Target, a phage protein from Eubacteriales (possibly a single domain of it): MNEFAKMIYEQWSKDNDDRNVYFQKGKELHEELQEILSYKLSEKVYMEFCESCLEVEENAFIDGFAYACKCISNGKIEFGGADHE

Starting binder, a 124-residue nanobody: QVQLVESGGGLVQAGDSLRVSCAGSGFTSGKTRSGWFRQAPGKEREFVASIFRYDIKLYADSVRGRFTISRDNAESMMYLQMNSLKPEDTAVYYCAAYEGSFGTRRNRDSSYYWGQGTQVTVSS

Computed backbone of the complex, before any changes:
């Protein structure tokens, strides 16, 4: 399951390779940090933030995908049965 | 030890396109984060673009929509395609690679490995 979910995340990432939307809020903080920190340190902090966000995104995607597959395989969640609502 | 060599800089006119390249000999690990920075005369080095695992990309606002970062892992190359160039894009362009360890506590001196830079000049 985790290997399959990871393959799905990889394909989804290729289809959605521009993550600037997710990092826009962090960019304002980065600009404020440049007023307090050296440029070098501010850039390092911002890049580590971006890396951490990507790790969280990947893990959350994989966990959410696996959870959805578990719900479907338990046979109690039917997509077709919910379409008339 | 990572060594980075930029090439492809030059003099172009406003509105032109230019592609700069970075050869990253001996370093192709999936833990390598890489990108482009630039430094105009009298200014601090600024971030231009980064490429992360799974080719996820991040751009500075000033270049988004005009520049495209890409890489070729088989050739150990990274590229920056620069379209619709403006005089404000005039700078020395540096490719950079970051080698962080998985145990990243007390990581004082690990940082970017830098190339020597390639000059891009955009005349008005």
């Amino acid at each position: 399951m985790n290997e399959f979910a990871k393959m799905i995340y990889e394909q989804w990432s290729k289809d959605n390779d521009d993550r600037n939307v997710y990092f826009q809020k962090g960019k304002e903080l980065h600009e404020e940090l440049q007023e307090i920190l050296s440029y070098k340190l501010s850039e390092k902090v911002y890049m580590e933030f971006c890396e951490s966000c990507l790790e969280v995104e990947e893990n959350a995607f994989i966990d959410g995908f696996a959870y959805a597959c578990k719900c479907i395989s338990n046979g109690k969640i039917e997509f077709g049965g919910a379409d008339h609502e | 030890q990572v060594q980075l060599v930029e090439s492809g800089g030059g003099l172009v006119q406003a509105g032109d396109s230019l592609r700069v390249s970075c050869a990253g000999s001996g370093f192709t690990s999936g833990k390598t984060r890489s990108g482009w920075f630039r430094q105009a005369p009298g200014k601090e080095r600024e971030f231009v673009a980064s490429i992360f695992r799974y080719d996820i990309k991040l751009y500075a606002d000033s270049v988004r929509g005009r520049f495209t970062i890409s890489r070729d892992n088989a050739e150990s190359m990274m590229y920056l395609q620069m379209n619709s160039l403006k005089p404000e894009d005039t700078a020395v362009y540096y490719c950079a690679a970051y080698e962080g360890s998985f145990g990243t506590r007390r990581n004082r001196d690990s940082s970017y490995y830098w190339g020597q830079g390639t000059q891009v000049t955009v005349s008005s």

The site is mostly helical. It includes a stretch rich in glutamates, from target Y39 to E58, and a loop at target D17 to R19. Residues are numbered sequentially along each chain, not by an antibody scheme. All structures and binding outcomes here are model predictions, not measurements.

## Mutant 1: R53S

R53, in the binder's CDR2, becomes serine. Its contacts are unknown because the starting design has no reliable pose. Predicted affinity is about the same, and the mutant is equally hard to place, so the starting design stays.

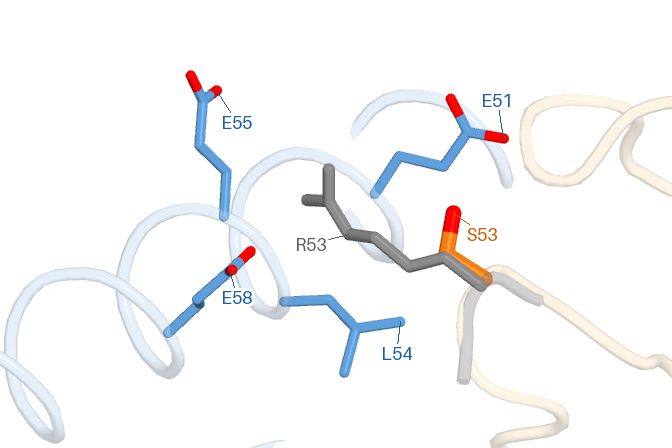
R53S near target E51, L54, E55 and E58, with the old side chain gray, the new one orange and target residues blue. The close-ups each come from a single predicted structure, whose polar contacts are dashed; the discussion ignores those that don't recur across predictions.

## Mutant 2: Y54G

This substitution removes the neighboring CDR2 side chain, whose partners are also unknown. Predicted affinity is lower. Neither version docks convincingly, so contacts cannot explain the drop.

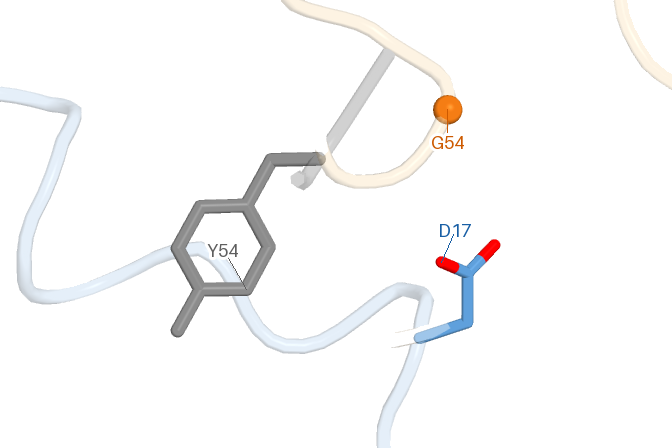
Y54G near target D17, with the old binder laid onto the new pose.

## Mutant 3: I56T and Y98R

Two residues with no established contacts change: I56 in CDR2 becomes polar, and Y98 in CDR3 becomes charged. The pair lowers predicted affinity. The pose remains uncertain, and either substitution could be responsible.

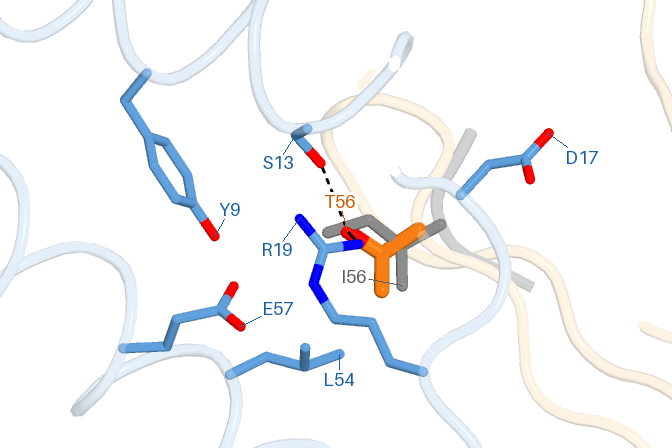
I56T with target residues including Y9, R19 and L54.

## Mutant 4: R53H and Y98F

Again from the starting design, R53 becomes histidine and Y98 loses its hydroxyl. Predicted affinity hardly moves. There is still no dependable pose, and neither substitution is kept.

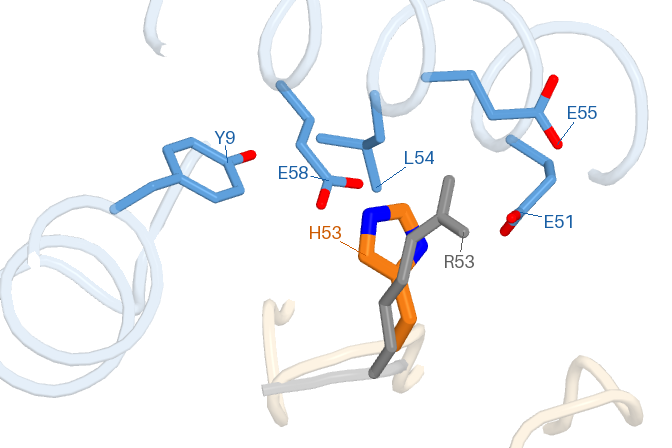
R53H with target Y9, E51, L54, E55 and E58.

## Mutant 5: F52Y and I56A

In CDR2, F52 gains a hydroxyl and I56 shrinks to alanine; neither has known partners. Predicted affinity is much higher, making this the best design so far.

A well-defined complex now emerges. Y52 lies against target M47, C50, E51 and L54, while A56 meets target R19 and L54. The smaller residue may let the loop settle closer, though the two effects cannot be separated.

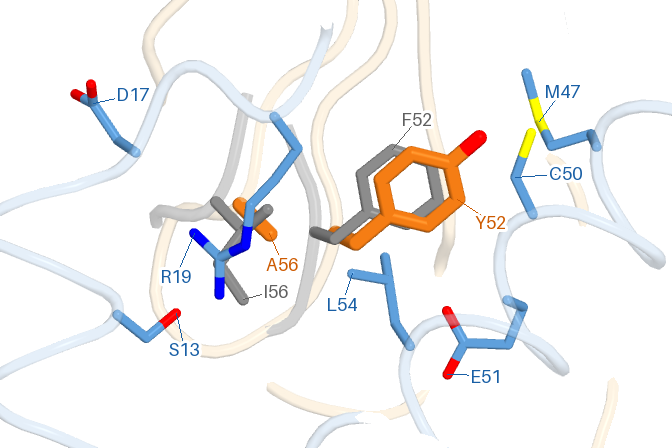
F52Y and I56A with target residues including R19, M47, C50, E51 and L54.

## Mutant 6: Y54H and Y112M

Binder Y54 touches target Y9 and E10 and has a backbone hydrogen bond with S13. Y112, in CDR3, rests on target K44 and M47. Replacing both gives higher predicted affinity, and both substitutions carry forward.

H54 keeps the Y9 and S13 interactions and adds a hydrogen bond to target E58. M112 reaches target E43 as well as K44 and M47. Elsewhere, binder R53 gains packing with target E51, and binder R33 loses M47. Histidine's polar ring or methionine's flexibility could each account for the gain.

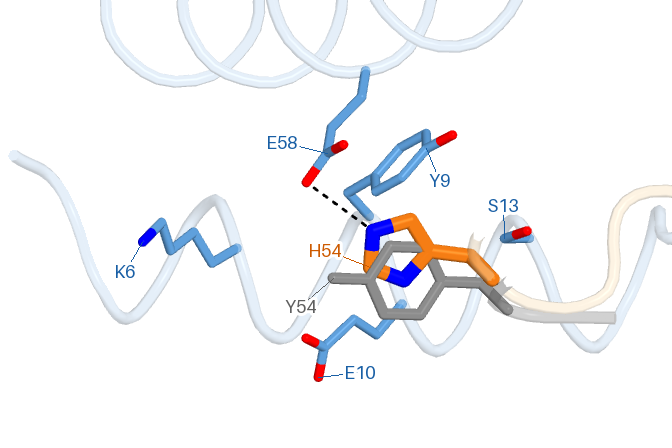
Y54H with target K6, Y9, E10, S13 and E58.

## Mutant 7: L58I

L58, in CDR2, nestles against target R19, F23 and C50. With isoleucine there, predicted affinity is essentially unchanged. I58 loses R19 but holds F23 and C50, suggesting that either hydrophobic shape serves. Leucine stays.

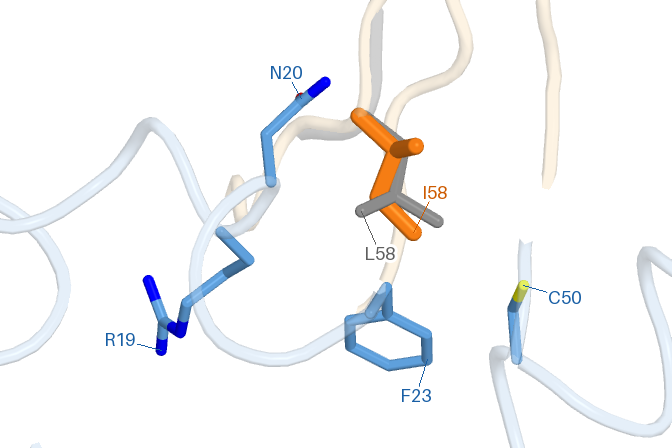
L58I with target R19, N20, F23 and C50.

## Mutant 8: K57L

K57, in CDR2, pairs its backbone with that of target D17 and R19, and forms a salt bridge with D17. Leucine makes predicted affinity much lower, and the binder can no longer be placed reliably. Leucine could still make backbone bonds, so the lost charge is the likelier cause.

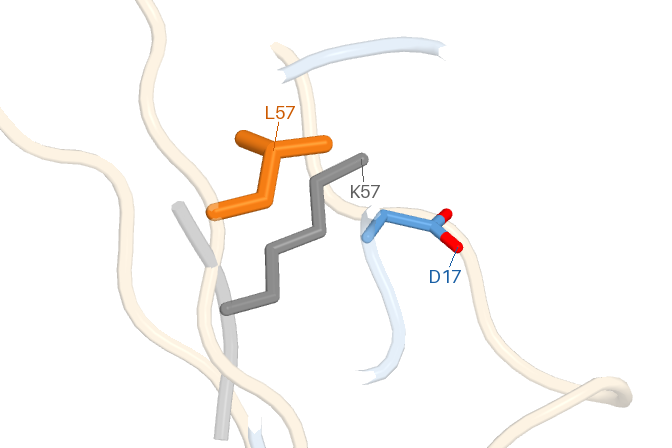
K57L beside target D17.

## Mutant 9: R53Y

Binder R53 now lies along target E51, L54 and E55, with salt bridges to E51 and E58 and a backbone hydrogen bond to E51. Predicted affinity is lower with tyrosine.

Y53 only grazes E51. Binder R33 picks up a salt bridge to that glutamate, but binder F37 and Y52 lose target M47, and H54 loses packing with target E58. This acidic patch appears to favor arginine, a preference that the undocked mutants 1 and 4 may have masked.

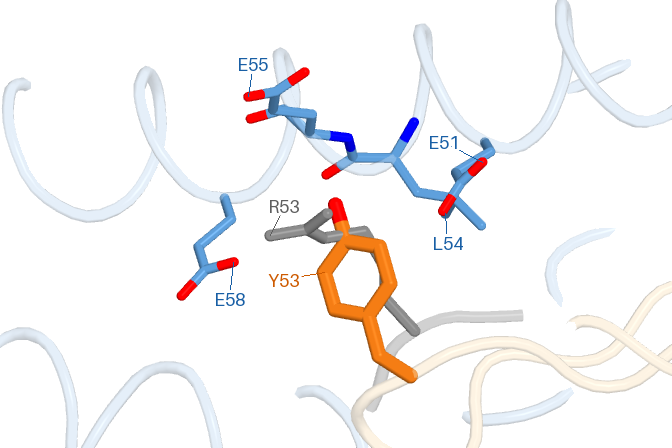
R53Y with target E51, L54, E55 and E58.

## Mutant 10: H54Y and A56R

Binder H54, which contacts target Y9, S13 and E58, reverts to tyrosine. A56, against target R19 and L54, becomes arginine. Predicted affinity falls sharply, and the pose becomes uncertain. Since mutant 5 docks with Y54, suspicion falls on R56, which would put bulk and positive charge beside target R19.

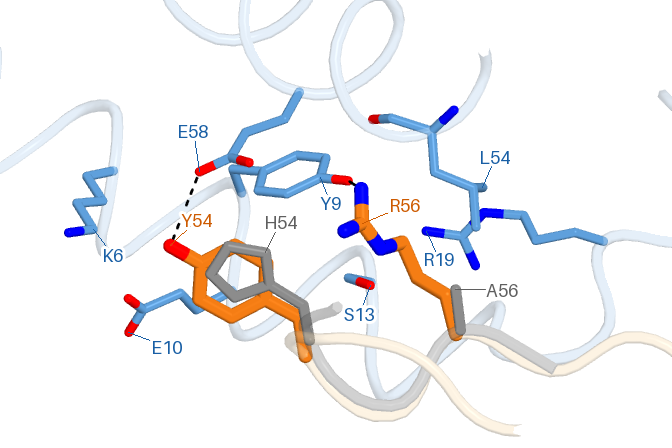
H54Y and A56R with target residues including Y9, R19, L54 and E58.

## Mutant 11: Y98L

Binder Y98 touches target K44 and E48 and hydrogen-bonds to E48. Leucine raises predicted affinity, and this mutant becomes the best design so far.

L98 gives up the hydrogen bond but contacts target M47 along with K44 and E48, and binder R33 regains M47. Better hydrophobic packing around that methionine probably outweighs the lost bond.

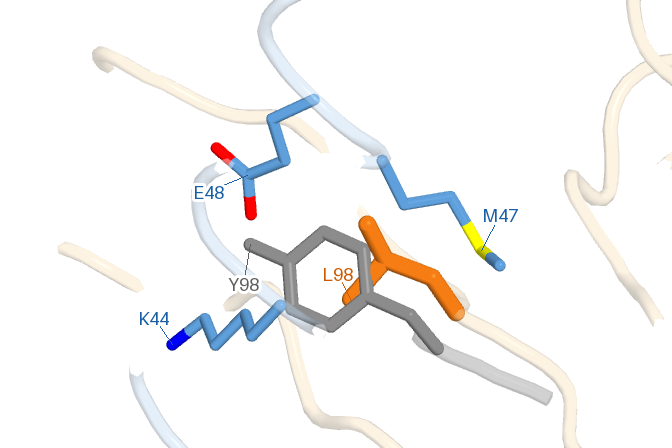
Y98L with target K44, M47 and E48.

## Mutant 12: K31D and S34A

In CDR1, K31 has no persistent contact and S34 only brushes target M47. After both substitutions, predicted affinity is about level. D31 and A34 are just as uninvolved, which likely explains why even a charge reversal matters little.

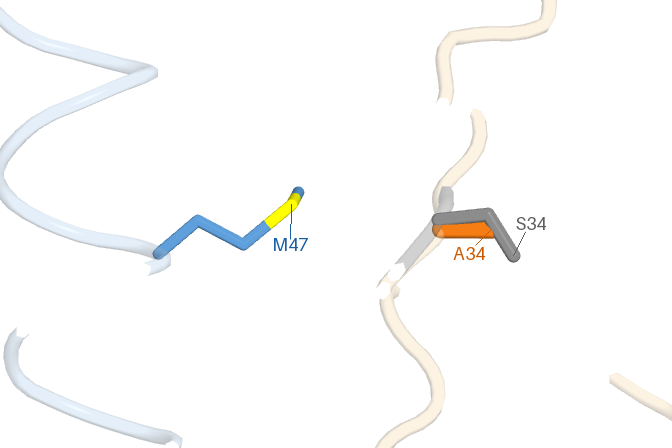
S34A near target M47.

## Mutant 13: S34A and R106G

S34A is now paired with a substitution at CDR3's R106, which has no lasting hold on the target. Predicted affinity again stays put. A34 skims target M47 and G106 finds no partner, although binder R33 gains a salt bridge to target E48.

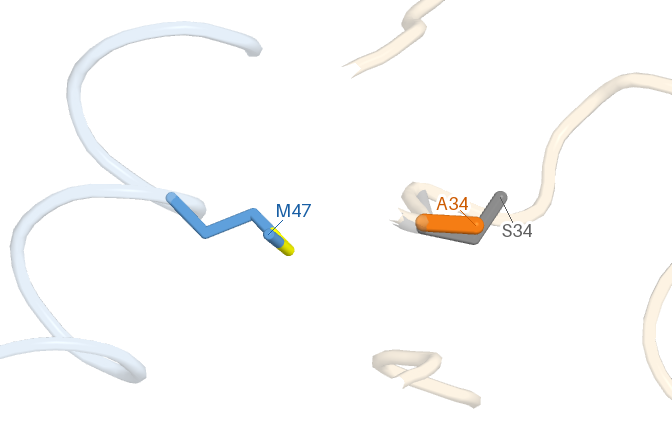
S34A with target M47.

## Mutant 14: G35Y and R53M

G35, in CDR1, is in marginal contact with target M47, while binder R53 bridges target E51 and E58. Predicted affinity is much lower for this pair, with no trustworthy pose. Methionine cannot form those salt bridges, and a tyrosine at 35 may not fit; either could contribute.

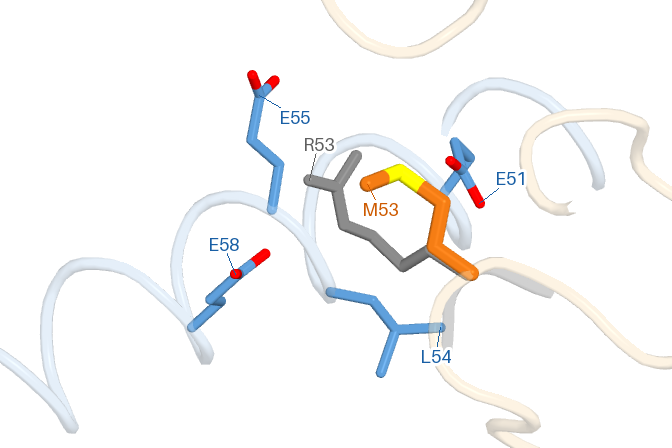
R53M with target E51, L54, E55 and E58, the mutant laid onto the earlier design's pose.

## Mutant 15: L58E

Glutamate replaces the leucine that sits against target R19, F23 and C50. The result is far lower predicted affinity. The new side chain touches target F23 and hydrogen-bonds to Y46, but loses R19 and C50. Given that isoleucine is tolerated, the likely cost is placing a charge on a hydrophobic patch.

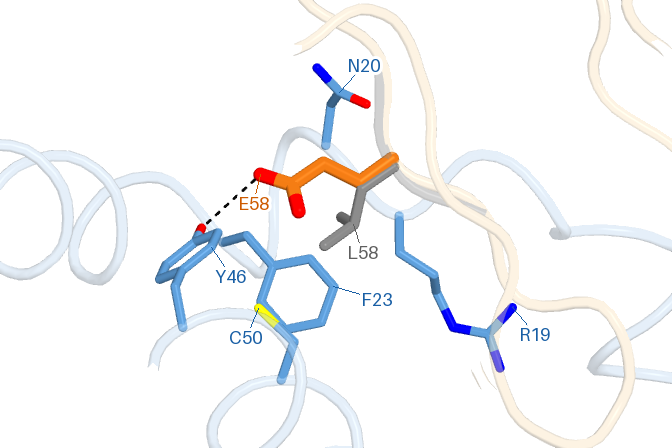
L58E with target R19, N20, F23, Y46 and C50.

## Mutant 16: S34A

Binder S34, at the fringe of target M47, now changes alone. Predicted affinity is much the same. A34 stays peripheral, and the salt bridge from binder R33 to target E48 returns without evident benefit. Serine is retained.

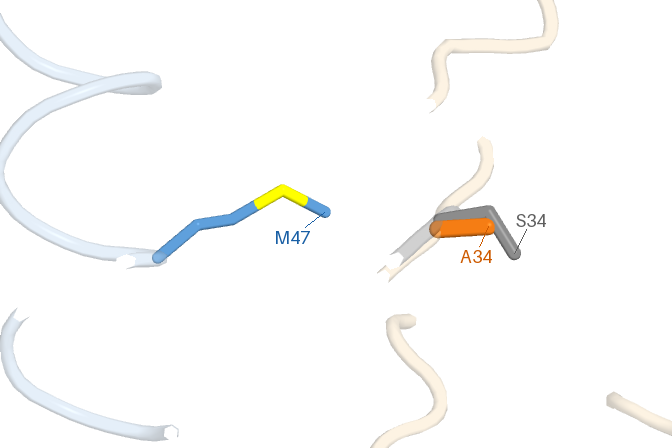
S34A beside target M47.

## Mutant 17: S111E

S111, in CDR3, makes no consistent contact with the target. Glutamate leaves predicted affinity about where it was, presumably because E111 makes none either. Binder R33 again bridges to target E48, and the substitution is not kept.

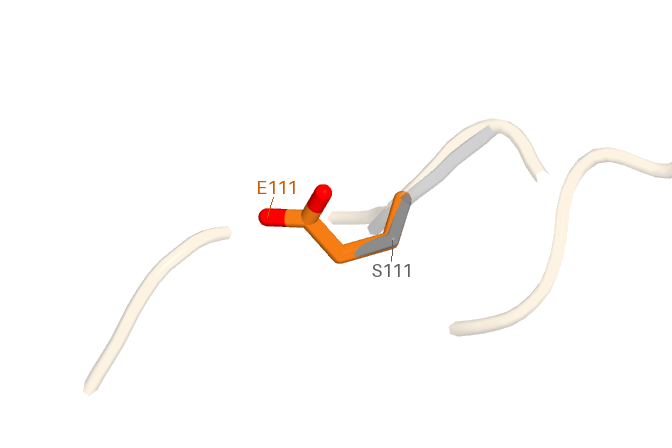
S111E, with no target residue close enough to be drawn.

## Mutant 18: K57Y and L98K

Binder K57 holds the target loop at D17 and R19, and L98 contacts target K44, M47 and E48. Changing both makes predicted affinity much lower and leaves the pose unresolved. Losing the D17 salt bridge may be enough, as mutant 8 suggests, though K98 could also be repelled by target K44.

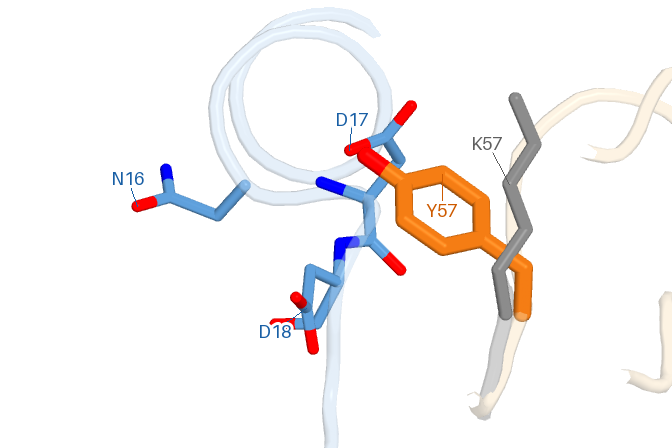
K57Y with target N16, D17 and D18, the mutant laid onto the earlier design's pose.

## Mutant 19: K57Y and S110E

K57Y is combined with a substitution at CDR3's S110, which hydrogen-bonds to target E48 and, through its backbone, to K44. Predicted affinity drops steeply, and no clear pose remains. The missing lysine is again a suspect, and E110 would put a negative charge beside target E48.

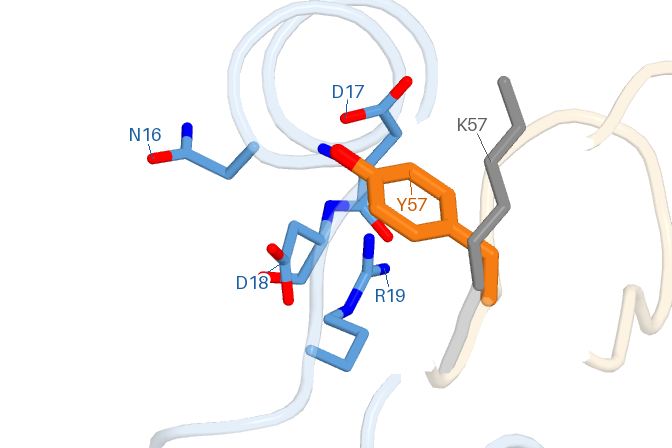
K57Y with target N16, D17, D18 and R19, the mutant laid onto the earlier design's pose.

## What the target wants

The best design overall is mutant 11, carrying F52Y, Y54H, I56A, Y98L and Y112M. It has a confidently modelled interface and much higher predicted affinity than the start.

Final sequence: QVQLVESGGGLVQAGDSLRVSCAGSGFTSGKTRSGWFRQAPGKEREFVASIYRHDAKLYADSVRGRFTISRDNAESMMYLQMNSLKPEDTAVYYCAALEGSFGTRRNRDSSMYWGQGTQVTVSS

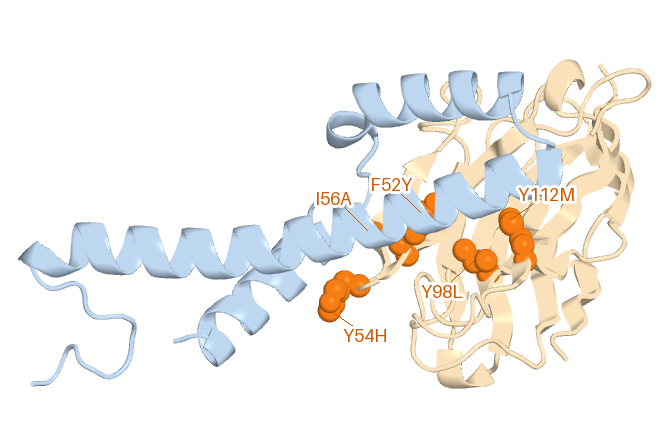
The final complex, with the target pale blue, the binder pale orange and side chains that differ from the start as orange spheres.

CDR2 carries much of the interface. The predictions favor positive side chains facing the target's acids: R53 at target E51 and E58, and K57 at target D17. They favor a hydrophobic residue at binder position 58, against target F23 and C50. Tyrosine at 52 with a small residue at 56 is also favored, as is H54 with M112, though each is supported only as a pair.

In CDR3, the predictions prefer leucine to tyrosine at 98, where it joins binder R33, Y52 and M112 around target M47. The framework adds contacts that go untested, including binder R45 and W114 on target Y39, and salt bridges from binder D61 and R64 to target K27 and D18.

The predictions argue against removing the charge at binder position 53 or 57, adding one at 58 and, less certainly, putting a large cation at 56. The substitutions tried at 31, 34, 106 and 111, which have little or no contact with the target, bring no predicted gain.